# Nanobody design against a plastocyanin/azurin family copper-binding protein

The target, from Pseudomonadota: MLNKSITIFIAFLLSLSASANEMANVSIKKFEFIPKEITVKKGTKIRWTNNEKRQYHNVWFEEQGVPEPDYFFPEEYFEMEFNEVGTFPYRCGPHPKMTGVVIVTD

The starting nanobody, numbered sequentially like the target rather than by an antibody scheme: QVQLQESGGGLVQPGGSLRLSCAASGSTSSIDVMGWYRQDPGKGRELVALIKRDGKAQYAGSVKGRFTISRDNAKNTVYLEMSSLKPEDTAVYYCNARPKNYTPDDEDFWGQGTQVTVSS

Folding the sequences together gives this model.
Amino acid sequence: MLNKSITIFIAFLLSLSASANEMANVSIKKFEFIPKEITVKKGTKIRWTNNEKRQYHNVWFEEQGVPEPDYFFPEEYFEMEFNEVGTFPYRCGPHPKMTGVVIVTD
Amino acid sequence: QVQLQESGGGLVQPGGSLRLSCAASGSTSSIDVMGWYRQDPGKGRELVALIKRDGKAQYAGSVKGRFTISRDNAKNTVYLEMSSLKPEDTAVYYCNARPKNYTPDDEDFWGQGTQVTVSS
Repeated sequence: MLNKSITIFIAFLLSLSASANEMANVSIKKFEFIPKEITVKKGTKIRWTNNEKRQYHNVWFEEQGVPEPDYFFPEEYFEMEFNEVGTFPYRCGPHPKMTGVVIVTD
Repeated sequence: QVQLQESGGGLVQPGGSLRLSCAASGSTSSIDVMGWYRQDPGKGRELVALIKRDGKAQYAGSVKGRFTISRDNAKNTVYLEMSSLKPEDTAVYYCNARPKNYTPDDEDFWGQGTQVTVSS
């Protein structure tokens, strides 16, 4: 019966939709956040991956008044979920000219 | 101008321990972060551990729990206590020092390197 096979595919699609977390990625290479500006929907988790060979970095939302976070090393990553609409500039702490912006929309 | 002098390398058996030292001299007041890198032949230098002036330390995953970095700000010296050494820890270990607000155009400072060999 083809109906049972179709039901299994539909159930997998629904499960994938129900388990899908909004994930966006920013690559760090050559002292740059790539992309420098990223727009995501409220509820999105962003992963910053350090793709440098030997440089340590962090993602510091200094204008939000938070303390500078720990560094992450090459091949490591940092993740944050964005649950409020707004524009959130950030920088690397040890590298003040390394800047980026997260834009969160409904 | 900062000069870095490493010492304490050598040959040890697997499971052994070594303590590396790196003394900084010269214009040391600008130094904020000190650390250790290591290099296999034919590869680039990889970060092992770093320590800020305030004593906060961070480690590469491959050495966490086995290595301890510390510094003596009065002596401008950083140490790397290495324990439970493995053959894959064999490398030339380099001391590094960086100023506050380091950028790609800023000069960081390197020592000459000290050999660590872990072999039966």

All structures here are computed, as is every judgment of whether a mutation helps or hurts binding; nothing is measured.

## CDR2 and the target's aromatic residues

Honestly, the V33->G + L50->F mutant looks like a step backward in predicted binding from the starting nanobody, which serves as the reference. In the reference, L50 in CDR2 rests against target Y56, Y71 and F73, while V33 in CDR1 grazes Y56 and Y71. The mutant cannot be placed reliably on the target. Phenylalanine may crowd these rings, or glycine may loosen CDR1.

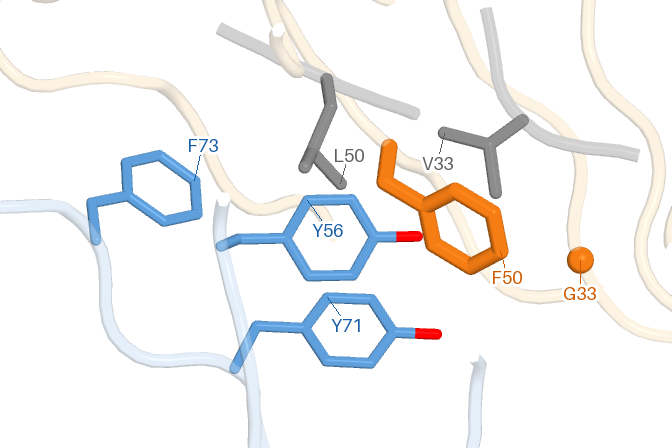
L50->F and V33->G are shown near target Y56, Y71 and F73, with old side chains gray, new ones orange and target residues blue. These views use one predicted model apiece and draw its polar contacts as dashes; the discussion ignores those that don't recur across predictions.

In simulations of the complex, the L50->M + Q58->L + Y102->L + P104->V design is predicted to bind less favorably than the reference. Binder Q58 normally lies against target D70, Y71 and F73 and hydrogen-bonds to the Y71 backbone, which a leucine side chain cannot do. In CDR3, P104 leans on target F31 and Y102 makes only glancing contact. No dependable pose emerges, so the cause remains open.

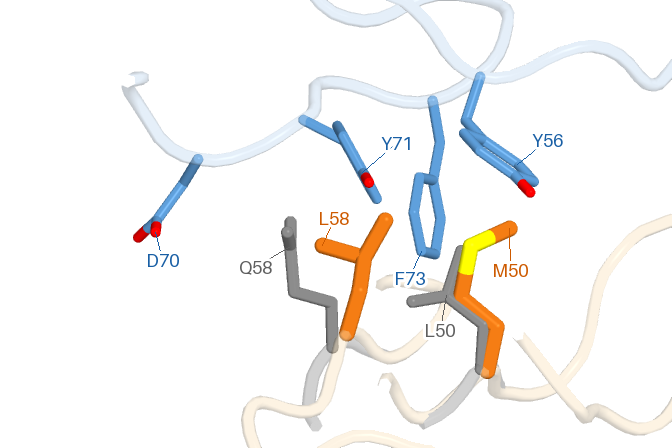
Q58->L and L50->M are laid onto the earlier design's pose beside target Y56, D70, Y71 and F73.

## CDR3 around target H95 and F31

The binder carrying R98->E + N101->G is computed to bind far more favorably than the reference, and takes its place. Both mutations lie in CDR3. R98 hydrogen-bonds to target Q55 and lies against Y56, whereas E98 hydrogen-bonds to Y56 and H95. A carboxylate is a good acceptor for tyrosine and histidine, and it may suit a site flanked by target R54 and K97 better than a positive charge does. G101 gives up most of the contact with target P96, but binder V33 settles onto Y56, and Y102 onto F31 and H95. The glutamate is the likelier contributor, though it is not tested alone.

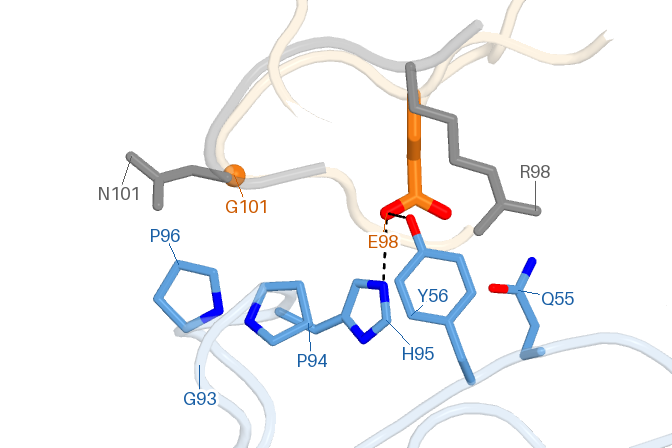
R98->E and N101->G are shown with target Q55, Y56, G93, P94, H95 and P96.

Introducing V33->G + Y59->L + Y102->R + P104->A lowers predicted affinity. V33 rests on target Y56 and Y71, while glycine only brushes Y56. The other substitutions keep their partners: L59 skims target F73, R102 meets F31 and H95, and A104 meets F31. Elsewhere, binder D108 loses its salt bridge to target R54 and Q58 leaves D70. New hydrogen bonds from binder Y37 to the R54 backbone and from K52 to Y56 apparently do not compensate.

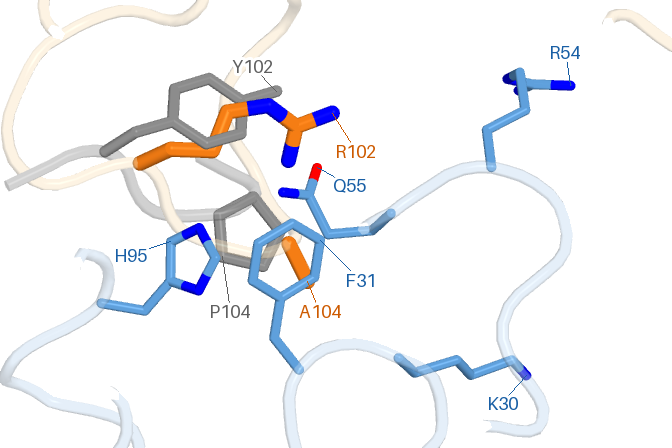
Y102->R and P104->A are shown with target K30, F31, R54, Q55 and H95.

## CDR2 near target Y71 and F73

The L50->M + Y59->L design, built from the reference, is predicted to be much the weaker binder. Locally little changes: M50 reaches the same target rings as leucine, and position 59 stays at the fringe of F73. However, binder K52 and K56 now engage target E68, while Q58 loses both D70 and its hydrogen bond to the Y71 backbone. This suggests that CDR2 shifts into a poorer seat.

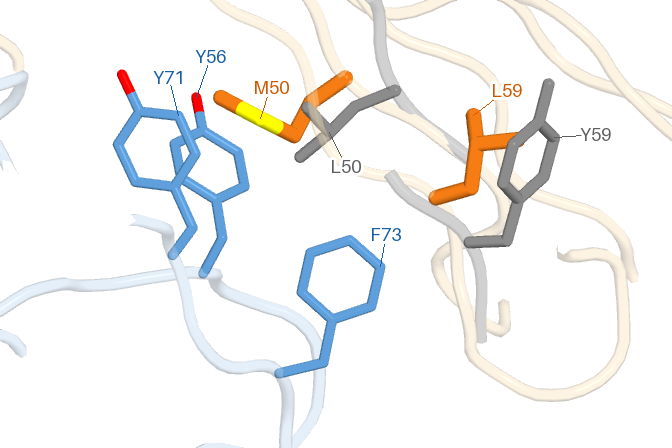
L50->M and Y59->L are shown with target Y56, Y71 and F73.

## CDR3 between target R54 and K97

The V33->I + E98->P + Y102->I + D108->F mutant looks like a large step backward in the predictions. I33 extends its reach to target P94, but CDR3 gives up a great deal. Proline cannot make the E98 hydrogen bonds to target Y56 and H95, I102 comes away from F31 and H95, and F108 cannot pair with R54. Binder T103 also moves from target K97 to F31. These losses plausibly outweigh the extra nonpolar contact and a new salt bridge from binder K52 to target E68.

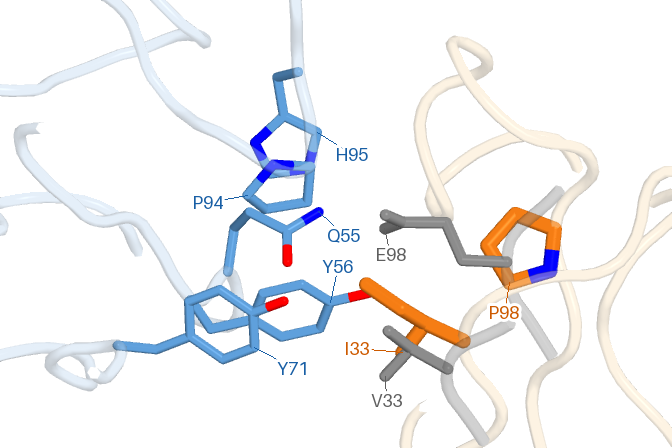
V33->I and E98->P are shown with target Q55, Y56, Y71, P94 and H95.

In the modelled complex, K52->R + Y102->I + E107->D + D108->G is expected to bind much less favorably than the reference. R52 lies against target Y71 as the lysine does, and D107 takes over the salt bridge to target R54 that G108 drops. I102, however, only skims F31, P94 and H95, and binder T103 leaves target K97. A salt bridge from the neighboring position is not enough here, perhaps because the loop also loses its aromatic support.

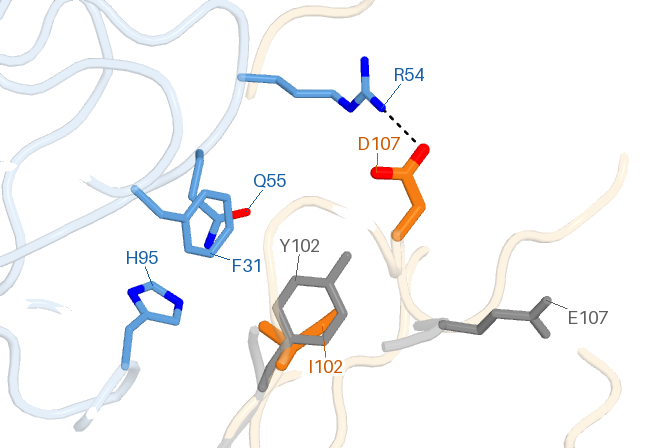
Y102->I and E107->D are shown with target F31, R54, Q55 and H95.

By computation, the binder carrying Y59->Q + Y102->S compares unfavorably with the reference. Position 59 remains marginal to target F73. Serine is too small to cover target F31 and H95 as the tyrosine ring does, and binder T103 again loses K97, while K52 pairs with target E68. The contacts point toward position 102, although an indirect effect from position 59 is possible.

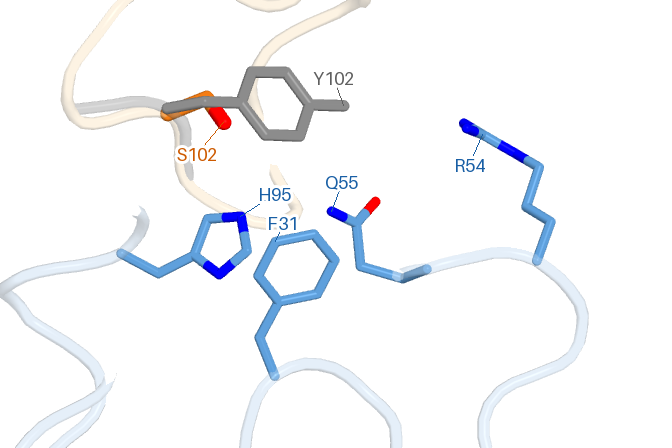
Y102->S is shown with target F31, R54, Q55 and H95.

## The patch formed by target Y56, Y71 and F73

Introducing L50->Q + Y59->K + Y102->F + P104->S sharply lowers predicted affinity, and the complex has no trustworthy pose. Glutamine puts a polar amide where leucine sits among the target's rings, and serine replaces the rigid proline that rests on target F31. Either could be costly, so this design says little about whether phenylalanine alone would serve at 102.

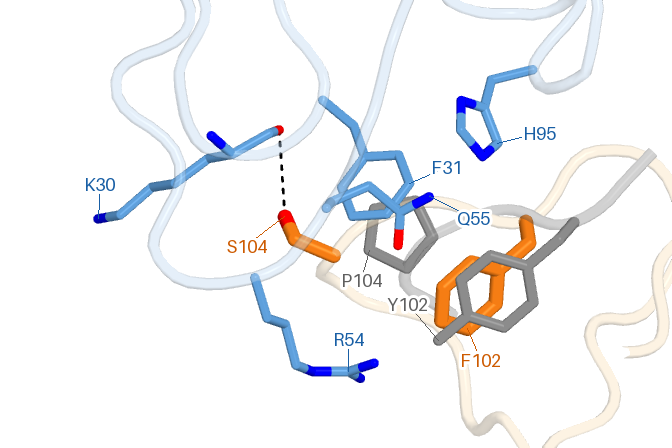
Y102->F and P104->S are shown with target K30, F31, R54, Q55 and H95.

Built from the reference, the L50->V + T103->L design is expected to be the weaker binder. V50 still meets target Y56, Y71 and F73, L103 in CDR3 still meets K97, and binder K52 gains a salt bridge to target E68. The contacts do not explain the loss, though the shorter, branched valine may fit the rings less snugly.

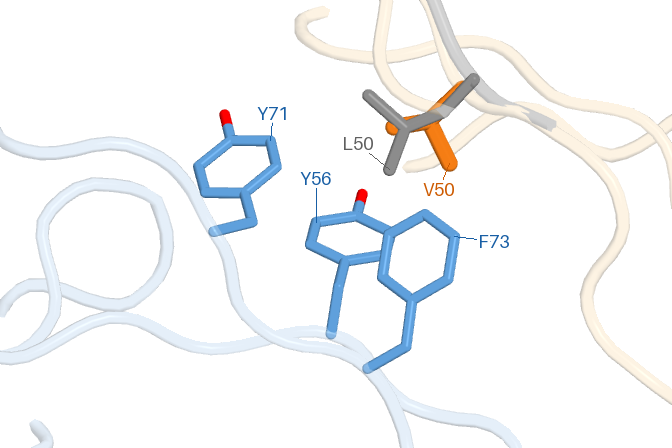
L50->V is shown with target Y56, Y71 and F73.

## The loops around target Y71, P94 and P96

The D32->N + R53->K + K100->A + G101->N mutant looks like an improvement in predicted binding and becomes the reference, with E98 carried forward. Restoring N101 brings back the contact with target P96 that glycine mostly lacks. N32 in CDR1 now grazes target Y71 and P94, and binder E98 lies against Y56, with hydrogen bonds to Q55, Y56 and H95. Binder positions 53 and 100 make no lasting target contact before or after, so any effect there is probably indirect. No single mutation can be credited, but the earlier gain evidently does not require G101.

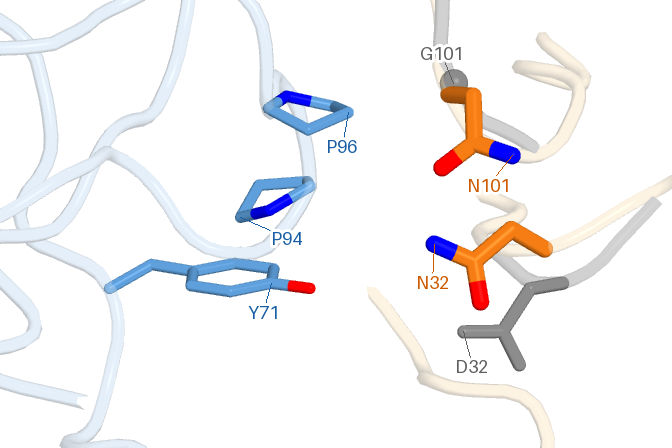
G101->N and D32->N are shown with target Y71, P94 and P96.

In simulations, the K52->Q + Q58->G + Y59->P + E98->D design is predicted to bind far less favorably than this new reference and finds no reliable pose. Glycine removes the side chain that spans target D70, Y71 and F73, proline constrains the adjacent backbone, and K52 is replaced where it rests on Y71. Aspartate keeps the charge at 98 but shortens its reach. With CDR2 and CDR3 both disturbed, their effects cannot be separated.

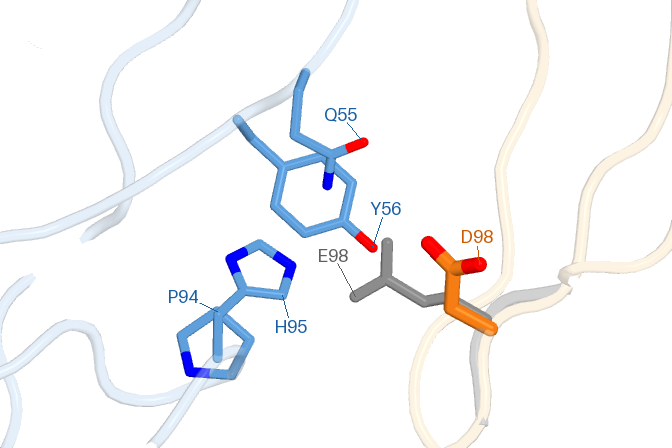
E98->D is laid onto the earlier design's pose beside target Q55, Y56, P94 and H95.

Computationally, the binder carrying L50->S + N101->H compares very unfavorably with the reference, and its position on the target is uncertain. Serine would leave a polar gap against target Y56, Y71 and F73, while histidine adds bulk where asparagine meets P96. Losing the leucine is a plausible cause, consistent with the other designs that change it.

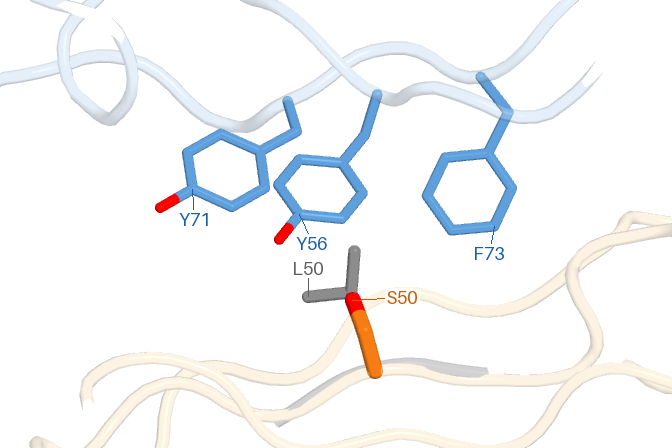
L50->S is laid onto the earlier design's pose beside target Y56, Y71 and F73.

## Polar contacts with target R54, H95 and Y71

Introducing E98->Y + D108->N greatly reduces predicted affinity. Y98 keeps a hydrogen bond to target Q55 but loses the contacts with Y56 and H95. Neutral N108 no longer holds target R54, although binder Y37 gains a hydrogen bond to that residue's backbone. Both carboxylates go at once, and the result suggests that neutral polar groups are poor substitutes for the pair.

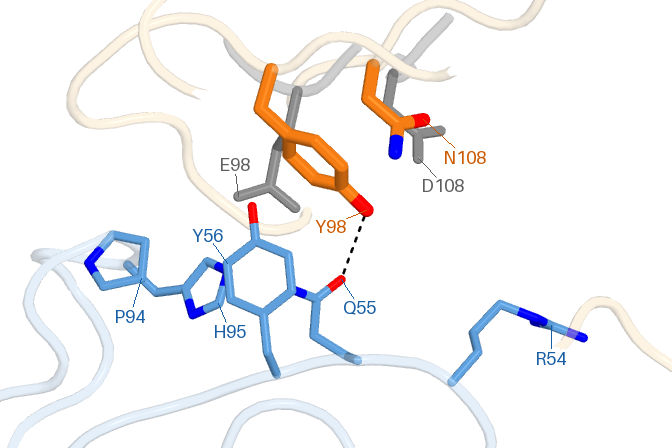
E98->Y and D108->N are shown with target R54, Q55, Y56, P94 and H95.

The K52->Q + E98->D + N101->D + P104->D design is predicted to be far weaker than the reference it comes from. It gains a hydrogen bond from Q52 to target Y71, another from Y37 to the R54 backbone, and a salt bridge from D104 to K97. But D98 holds only target Y56, losing Q55 and H95, while D101 slips away from P96 and position 104 leaves F31. The placement of an acid seems to matter more than the total negative charge.

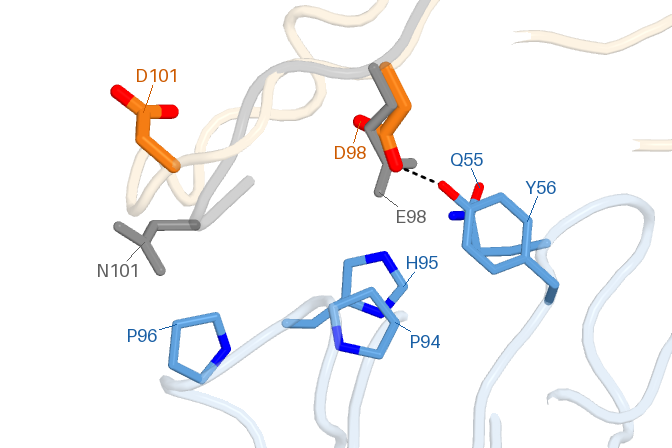
E98->D and N101->D are shown with target Q55, Y56, P94, H95 and P96.

The Q58->M + D108->W mutant looks like a major setback in predicted binding. Methionine covers target D70, Y71 and F73 as glutamine does, but loses the hydrogen bond to the Y71 backbone. Tryptophan trades the R54 salt bridge for contact with target Q55, and binder Y37 again bonds to the R54 backbone. Each mutation swaps a specific polar interaction for nonpolar surface, which probably accounts for the loss.

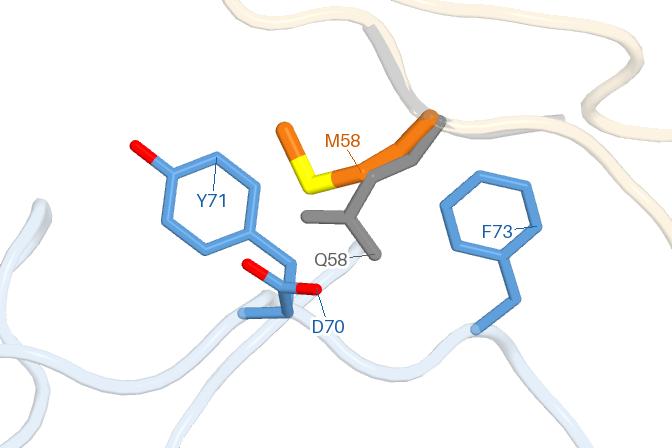
Q58->M is shown with target D70, Y71 and F73.

## The interface as a whole

The best design overall carries D32->N + R53->K + R98->E + K100->A, with position 101 back at its original asparagine. It is predicted to bind far better than the starting nanobody, and its interface is modelled with confidence.

Its sequence: QVQLQESGGGLVQPGGSLRLSCAASGSTSSINVMGWYRQDPGKGRELVALIKKDGKAQYAGSVKGRFTISRDNAKNTVYLEMSSLKPEDTAVYYCNAEPANYTPDDEDFWGQGTQVTVSS

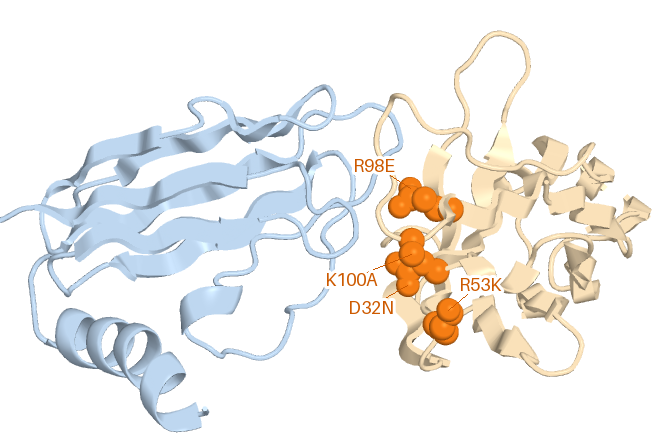
The whole final complex is shown with the target pale blue, the binder pale orange and the side chains that differ from the start as orange spheres.

Because mutations always come in groups, preferences at single positions are inferences. Against target Y56, Y71 and F73, the predictions favor a close-fitting, largely nonpolar surface: binder L50, supported by V33, the K52 side chain and framework L47 and A60. Every design that replaces L50 fares worse, even with methionine or valine. At binder position 58, they favor glutamine, which both covers this patch and hydrogen-bonds to the Y71 backbone.

In CDR3, the predictions favor glutamate at 98, long enough to reach target Q55, Y56 and H95, and aspartate at 108 to pair with R54, which framework Y37 and W110 also flank. They favor keeping the Y102 ring on target F31 and H95, P104 on F31, N101 on P96 and T103 on K97.

The predictions argue against small or polar residues at binder position 50, shrinking 33 or 102, shortening or neutralizing the acid at 98, and giving up the polar interactions at 58 and 108. New contacts are not a gain in themselves: the salt bridge from binder K52 to target E68 and the hydrogen bond from binder Y37 to the target R54 backbone arise only in designs predicted to bind worse.